The target is a MerR HTH family regulatory protein from Desulfoluna.

Target sequence: MYTVSDVMRKLGISRSTLFYYERGGLVVPEKDPVNGYRLYSQGTLHRLVMLTQFQKAGFSLAECRCFVDGEPS

Starting nanobody, numbered sequentially along the chain: QVQLVESGGGLVQPGGSLRLSCAASGFTISRILMGWFRQDPGKEREFVAALHGYTGKTIYADSVKGRFTISRDNAKNTLYLQMNNPKPEDTAVYYCARVDFGRHDGDEDPVAYWGQGTQVTVSS

Here is the predicted structure of the unmutated complex.
Amino acid sequence: MYTVSDVMRKLGISRSTLFYYERGGLVVPEKDPVNGYRLYSQGTLHRLVMLTQFQKAGFSLAECRCFVDGEPS
Amino acid sequence: QVQLVESGGGLVQPGGSLRLSCAASGFTISRILMGWFRQDPGKEREFVAALHGYTGKTIYADSVKGRFTISRDNAKNTLYLQMNNPKPEDTAVYYCARVDFGRHDGDEDPVAYWGQGTQVTVSS
Repeated sequence: MYTVSDVMRKLGISRSTLFYYERGGLVVPEKDPVNGYRLYSQGTLHRLVMLTQFQKAGFSLAECRCFVDGEPS
Repeated sequence: QVQLVESGGGLVQPGGSLRLSCAASGFTISRILMGWFRQDPGKEREFVAALHGYTGKTIYADSVKGRFTISRDNAKNTLYLQMNNPKPEDTAVYYCARVDFGRHDGDEDPVAYWGQGTQVTVSS
């Protein structure tokens, strides 16, 4: 599991960018059951890597929310 | 059940062209987000291009913009990457993938299935 600081360091993004993705519903970190801090899995890290690449290349967050029709994720 | 089969890789000379194909089965590509990625040994997998199934909008990594074109044939359920004017730095294993950011828990990898990859080698 990765912390907010780990994610910021690995991706080179600000805390506000990371929270922006969370507010947009594109990433939902787990919470540490003891201290309530955000924890990011390896899968969630890969999600964040891809989101940052797609946004840099020109997709909006709305475009990234493209889902398989009639199929939940 | 879900399967992605890349093909069309091989050796190409700089300035030439090559077209990669990704035949999909077990799902329909027409209304989803599809992408091409590549990986050198010992490095992280790198984004190359993506196509938005609903809008038809395409995006490209800066390193390939103007040289590569992503497209699809919905009738054949097949994604393509046209590689024009390839350079030695484009040498890699190329993968296609379905990208699904809509997973409910938001804590899973948006790519559940990778194809086997196809090797592209650009002679130096």

Every structure and outcome here is a computer prediction, with no lab measurement behind it.

## Mutant 1: His52 and Asp107

Change the binder's histidine 52 and aspartate 107 to leucine, and predicted binding declines. His52 rests against target Phe59, Glu63 and Cys66 and hydrogen bonds to the Glu63 backbone; leucine keeps only Phe59. Leu107 removes a negative charge near target Glu30 but loses a backbone hydrogen bond to Thr44. The starting design remains the current lead.

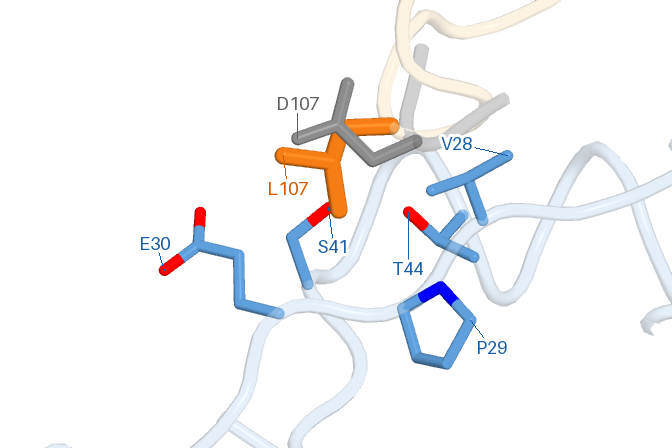
Aspartate 107 (gray) to leucine (orange), with target Val28, Glu30 and Thr44 in blue. In every panel, a dashed line is a polar contact in that particular model; the text counts only contacts that most of the models share.

## Mutant 2: Leu33, Leu51 and Asp107

Against the current lead, the mutant with leucine 33 to phenylalanine, leucine 51 to glycine and aspartate 107 to leucine loses heavily on predicted affinity. No reliable pose emerges. Leu33 normally meets target Phe54 and Phe59, where a ring might be too bulky, but any of the edits could be responsible.

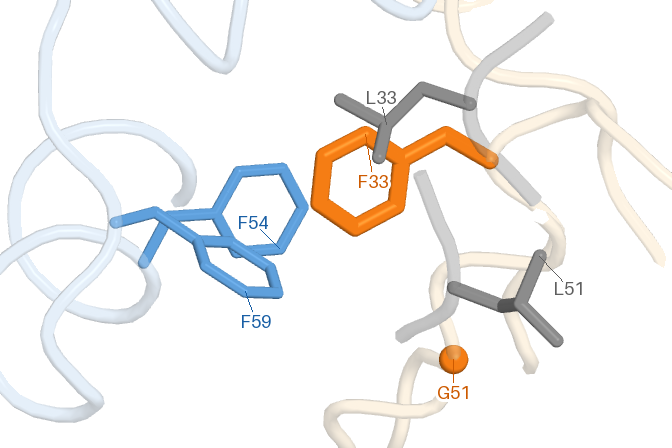
Leucine 33 to phenylalanine and leucine 51 to glycine, with target Phe54 and Phe59.

## Mutant 3: Asp100 and Phe101

Changing both aspartate 100 and phenylalanine 101 to tyrosine is predicted to reduce affinity. Phe101 sits among target Arg47, Met50, Leu51, Phe54 and Cys64. Tyr101 retains only Arg47, suggesting that its hydroxyl suits this greasy patch poorly. Tyr100 picks up target Gly70.

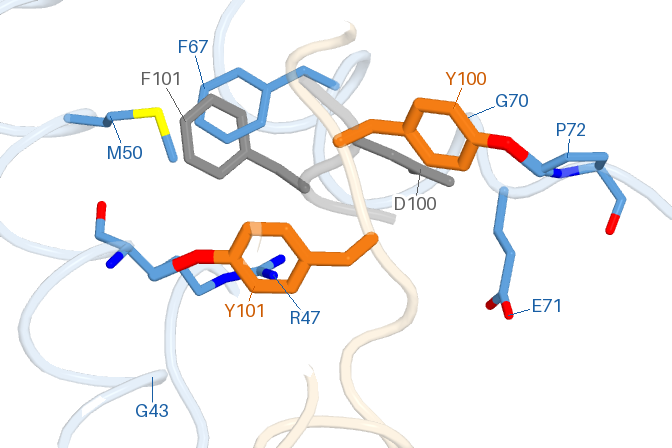
Aspartate 100 and phenylalanine 101 to tyrosine, overlaid in the new pose, with target Arg47, Met50 and Gly70.

## Mutant 4: Phe101 and Gly106

Switching phenylalanine 101 and glycine 106 to methionine yields a binder predicted to roughly equal the current lead. Met101 gives up target Met50, Phe54 and Cys64 but gains a backbone hydrogen bond with Cys66, while Met106 lies against target Leu26 and Val28. Gains may offset losses, and neither edit is kept.

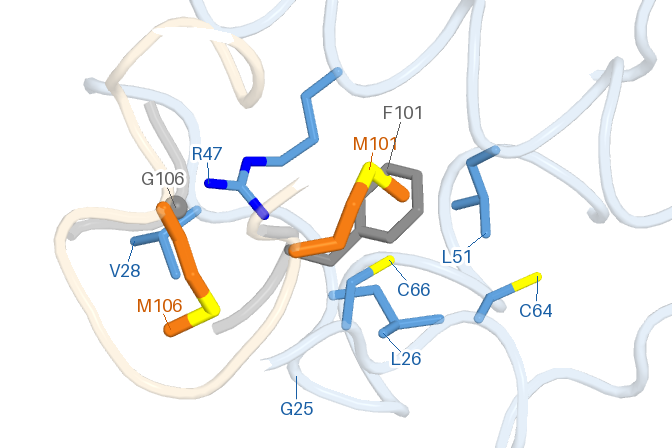
Phenylalanine 101 and glycine 106 to methionine, with target Leu26, Val28, Arg47 and Leu51.

## Mutant 5: Val99 and Asp107

Introduce valine 99 to threonine and aspartate 107 to glycine, and you get weaker predicted binding. Threonine is valine's size but more polar, and it keeps target Met50 while losing Phe54. Gly107 preserves the backbone bond to target Thr44, though it may loosen the loop.

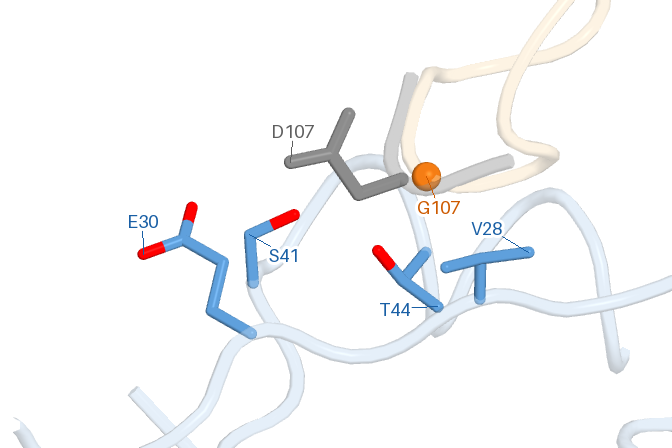
Aspartate 107 to glycine, with target Glu30, Ser41 and Thr44.

## Mutant 6: Val99 and Asp100

With valine 99 to glutamate and aspartate 100 to glycine, the mutant falls far behind the current lead on computed affinity. Its placement is uncertain. A charge beside the target's hydrophobic Met50 and Phe54, which Val99 contacts, is a plausible cause.

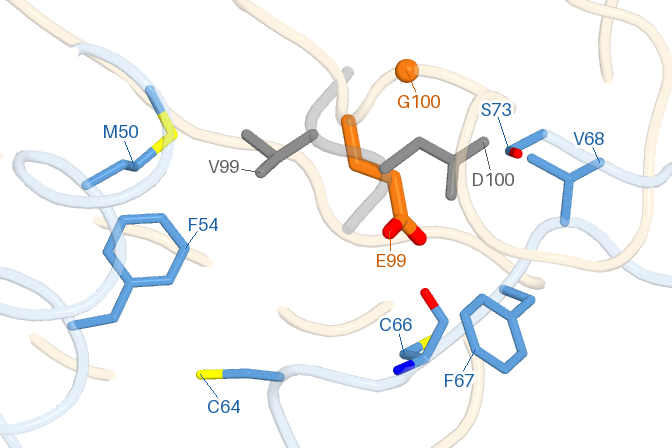
Valine 99 to glutamate and aspartate 100 to glycine, overlaid on the earlier pose, with target Met50, Phe54 and Phe67.

## Mutant 7: Leu33 and Ile59

Leucine 33 to threonine with isoleucine 59 to alanine is modelled as affinity-reducing. Thr33 trades target Phe54 and Phe59 for Phe67, and Ala59 no longer reaches target Phe54 or Gly58. Thinner hydrophobic cover probably outweighs a new salt bridge between binder Asp62 and target Lys56.

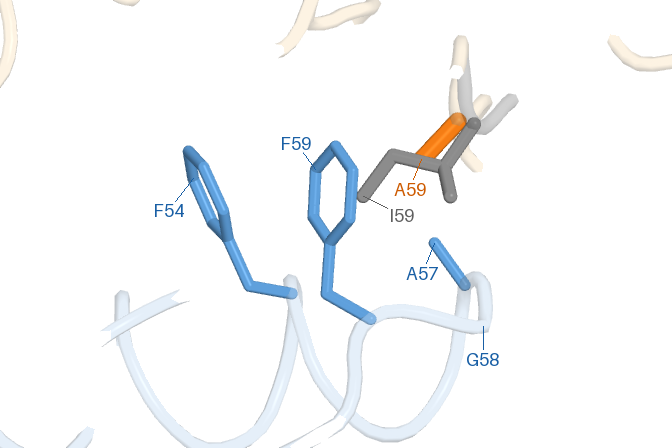
Isoleucine 59 to alanine, with target Phe54, Ala57, Gly58 and Phe59.

## Mutant 8: Arg31 and Asp100

Arginine 31 to methionine and aspartate 100 to proline yield a much looser predicted binder. Both original residues only graze the target around Phe67, and the mutant has no dependable pose, so contacts cannot explain the drop. Proline may distort the binder's CDR3 loop.

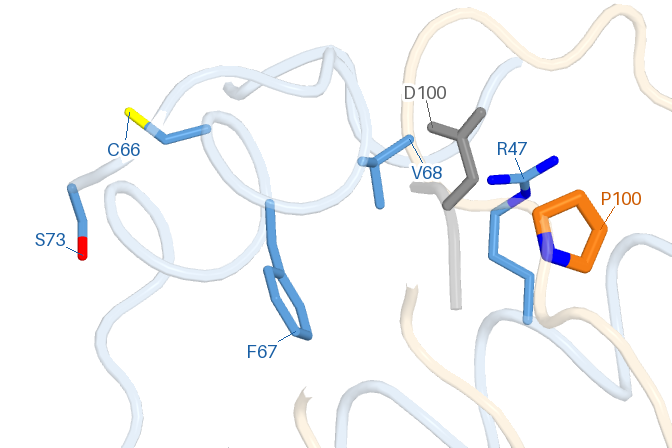
Aspartate 100 to proline, with target Arg47, Phe67 and Val68.

## Mutant 9: Tyr54, Glu108 and Asp109

Introduce tyrosine 54 to arginine, glutamate 108 to serine and aspartate 109 to leucine, and predicted binding improves greatly. The pose shifts. Ser108 settles against target Gly43, and Leu109 takes over the backbone hydrogen bond to target Arg47, leaving Gly43 and His46. Arg54 loses tyrosine's contact with target Cys66, but neighboring binder Thr55 now hydrogen bonds to target Glu63.

Shedding two acidic side chains may let the loop seat differently, though no edit is tested alone. All three carry forward in the new current lead.

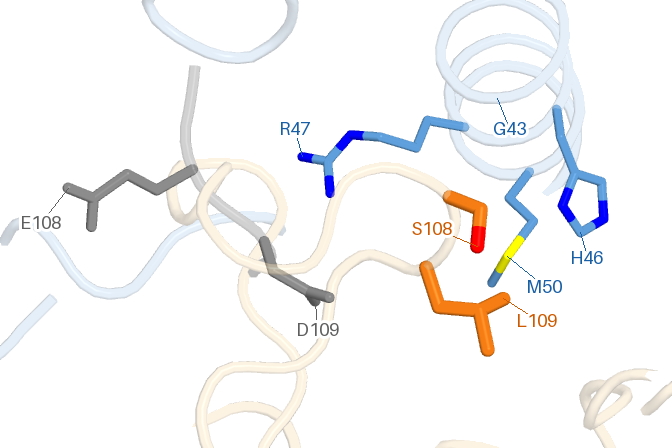
Glutamate 108 to serine and aspartate 109 to leucine, overlaid in the new pose, with target Gly43, His46 and Arg47.

## Mutant 10: Asp105, Asp107 and Leu109

Against the current lead, combining aspartate 105 to serine, aspartate 107 to leucine and leucine 109 to glycine loses badly on predicted affinity. The pose moves again, breaking the bonds from binder position 109 to target Arg47 and from binder Thr55 to target Glu63. Neither Ser105 nor Leu107 finds a lasting partner, so removing acids seems to be no general recipe.

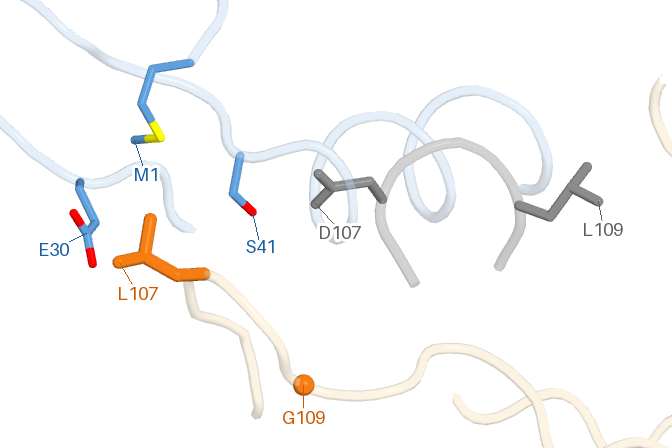
Aspartate 107 to leucine and leucine 109 to glycine, overlaid in the new pose, with target Met1, Glu30 and Ser41.

## Mutant 11: Leu33, Asp100 and Phe101

The prediction for leucine 33 to methionine, aspartate 100 to asparagine and phenylalanine 101 to leucine is sharply reduced affinity. The mutant cannot be placed reliably. The edits may disturb both the packing of Leu33 and Phe101 around target Phe54 and Asp100's hydrogen bonds to target Cys66 and Ser73.

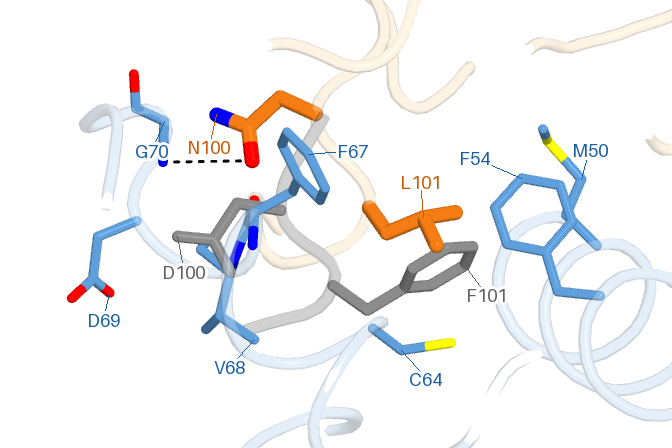
Phenylalanine 101 to leucine and aspartate 100 to asparagine, with target Met50, Phe54 and Cys64.

## Mutant 12: Phe101 and Gly102

Applied together, phenylalanine 101 to valine and glycine 102 to phenylalanine yield far looser modelled binding. Val101 loses target Met50 and Phe54, probably because it is too short. Phe102 adds contacts with target Gly25, Leu26 and Arg65, but a ring next door appears to be no substitute.

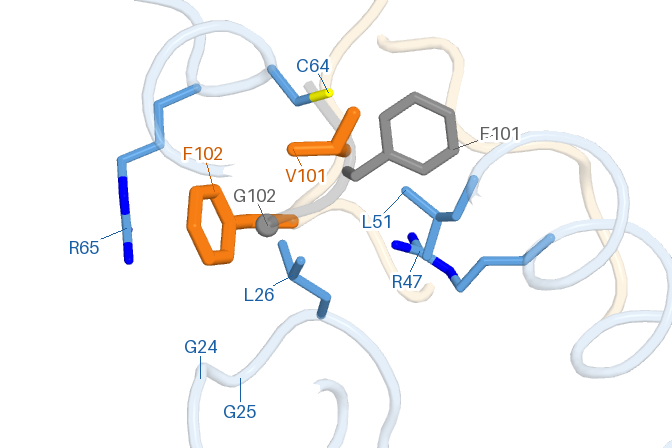
Phenylalanine 101 to valine and glycine 102 to phenylalanine, with target Leu26, Leu51, Cys64 and Arg65.

## Mutant 13: His52 and Arg103

Change histidine 52 to tyrosine and arginine 103 to glutamate, and predicted binding drops steeply. Tyr52 gains target Phe59, but binder Thr55 loses its hold on target Glu63, perhaps crowded out by the larger ring. Glu103 keeps the backbone bond to target Arg47, although its reversed charge could also matter.

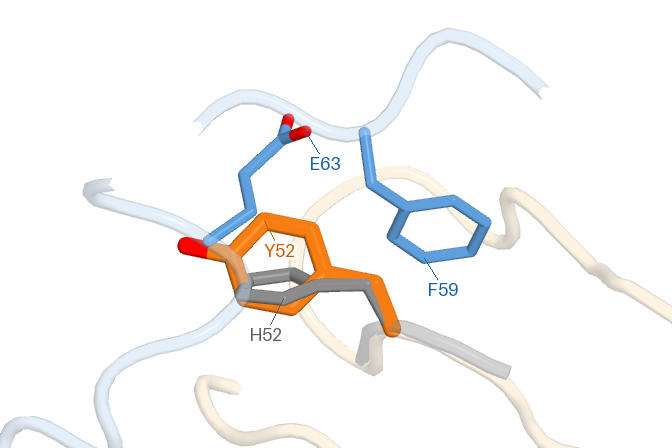
Histidine 52 to tyrosine, with target Phe59 and Glu63.

## Mutant 14: Arg31, Ile32 and Asp100

The mutant with arginine 31 to lysine, isoleucine 32 to leucine and aspartate 100 to phenylalanine trails the current lead on computed affinity. Phe100 lies against target Arg65 and Phe67 but cannot replace aspartate's hydrogen bonds. Lys31 and Leu32 merely brush target Cys66, and binder His104 loses its bond to target Gly25.

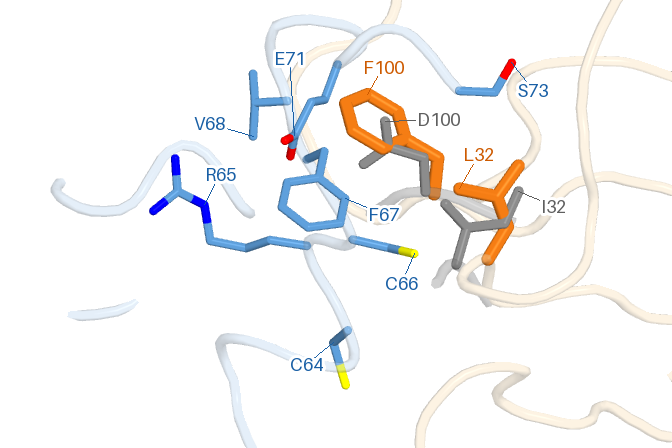
Aspartate 100 to phenylalanine and isoleucine 32 to leucine, with target Arg65, Cys66 and Phe67.

## Mutant 15: Arg98 and Phe101

Arginine 98 to leucine with phenylalanine 101 to tryptophan is modelled as affinity-enhancing. Trp101 keeps target Met50, Leu51, Phe54 and Cys64 and extends its packing to Leu26 and Arg47. Its ring NH also hydrogen bonds to the Arg47 backbone, so it offers a polar contact along with a broad hydrophobic face.

Leu98 nestles against target Cys66, which arginine hardly reached, and may share the credit. Both edits join the current lead.

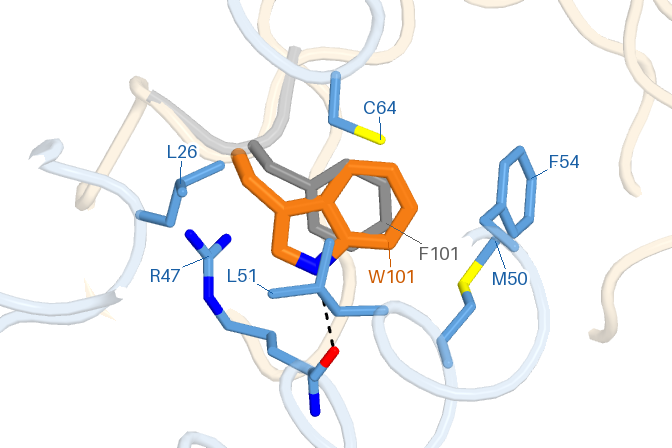
Phenylalanine 101 to tryptophan, with target Leu26, Arg47, Met50, Leu51, Phe54 and Cys64.

## Mutant 16: Ile32 and Arg103

Isoleucine 32 to leucine and arginine 103 to tyrosine yield about the same predicted affinity as the current lead. Leu32 still meets target Cys66. Tyr103 loses target Ser73 but keeps the bond to Arg47, which uses the binder's backbone. Neither edit is retained.

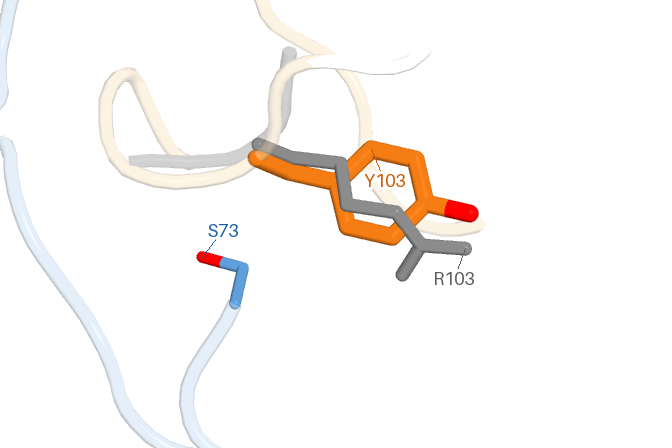
Arginine 103 to tyrosine, with target Ser73.

## Mutant 17: Gly102 and His104

Introduce glycine 102 to leucine and histidine 104 to glutamate, and you get a large decline in predicted binding. His104 lies along target Leu26, Val27 and Val28 and hydrogen bonds to Gly25 and Arg47. Glutamate, likely a poor match for that nonpolar loop, only skims Val28. Leu102 adds no firm contact.

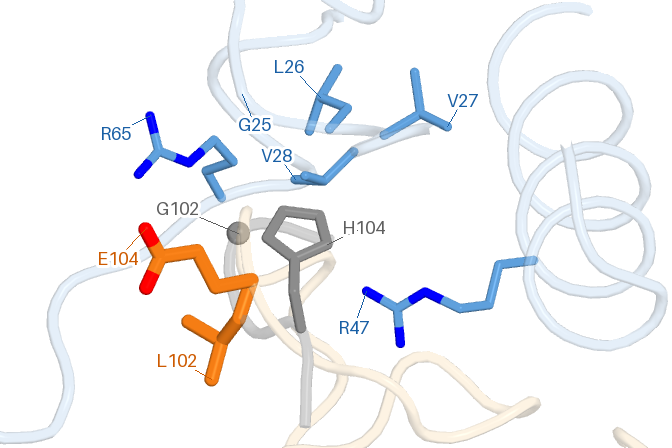
Histidine 104 to glutamate and glycine 102 to leucine, with target Gly25 through Val28 and Arg47.

## Mutant 18: Lys57 and Trp101

Against the current lead, lysine 57 to arginine with tryptophan 101 to leucine loses by a wide margin on predicted affinity. Arg57 preserves the salt bridge to target Glu63 and the hydrogen bond to Gly58. That makes Leu101 the likelier cause, since it lacks tryptophan's packing against target Leu26 and Arg47 and its side-chain hydrogen bond.

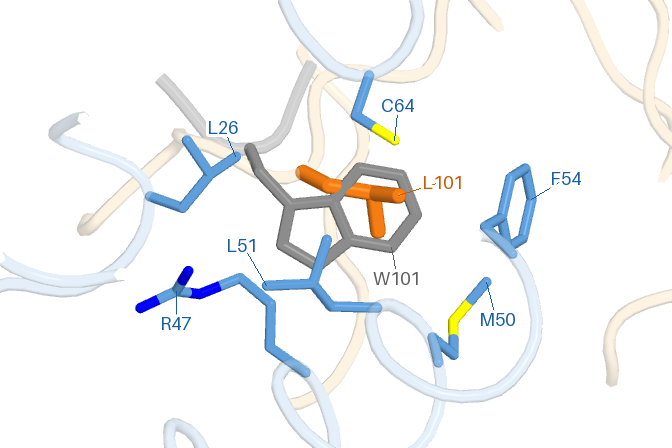
Tryptophan 101 to leucine, with target Leu26, Arg47, Met50 and Phe54.

## Mutant 19: Phe27, Gly102 and His104

Phenylalanine 27 to valine, glycine 102 to tryptophan and histidine 104 to leucine yield a far looser predicted binder. Without a trustworthy pose, the cause is unclear. Leucine cannot make His104's side-chain hydrogen bonds, and tryptophan may strain the loop. Phe27 has no stable target contact but could support the nanobody's fold.

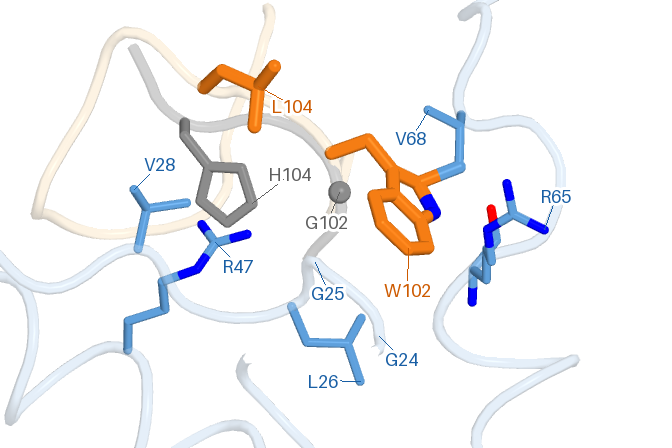
Glycine 102 to tryptophan and histidine 104 to leucine, with target Gly25, Leu26, Val28 and Arg47.

## What this target wants

The best design is mutant 15, predicted to bind far better than the start, with a confidently modelled interface. It carries tyrosine 54 to arginine, arginine 98 to leucine, phenylalanine 101 to tryptophan, glutamate 108 to serine and aspartate 109 to leucine.

Final sequence: QVQLVESGGGLVQPGGSLRLSCAASGFTISRILMGWFRQDPGKEREFVAALHGRTGKTIYADSVKGRFTISRDNAKNTLYLQMNNPKPEDTAVYYCALVDWGRHDGDSLPVAYWGQGTQVTVSS

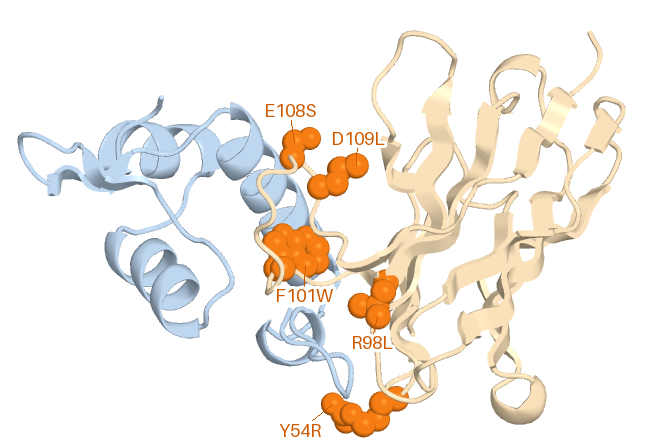
The final complex, with the target pale blue, the binder pale orange and the changed side chains as orange spheres.

Every mutant combines edits, so preferences at single positions are inferences. The predictions favor hydrophobic cover over target Met50, Phe54 and Phe59, supplied by binder Leu33, Phe37, Phe47, Ala50 and Ile59. At binder position 101 they favor tryptophan, which spans the patch from target Leu26 to Phe54.

Around this core, they favor binder His52, Thr55 and a positive residue at 57 meeting target Glu63. Beside target Cys66, they favor aliphatic side chains at 32 and 98 and a hydrogen-bonding aspartate at 100. Binder His104 holds the target loop from Gly25 to Val28, while uncharged Ser108 and Leu109 make backbone bonds to target His46 and Arg47.

The predictions argue against polar residues at binder position 99, smaller side chains at 33 and 59, leucine, valine or tyrosine at 101, bulk at 102, and replacing His52, Asp100 or His104.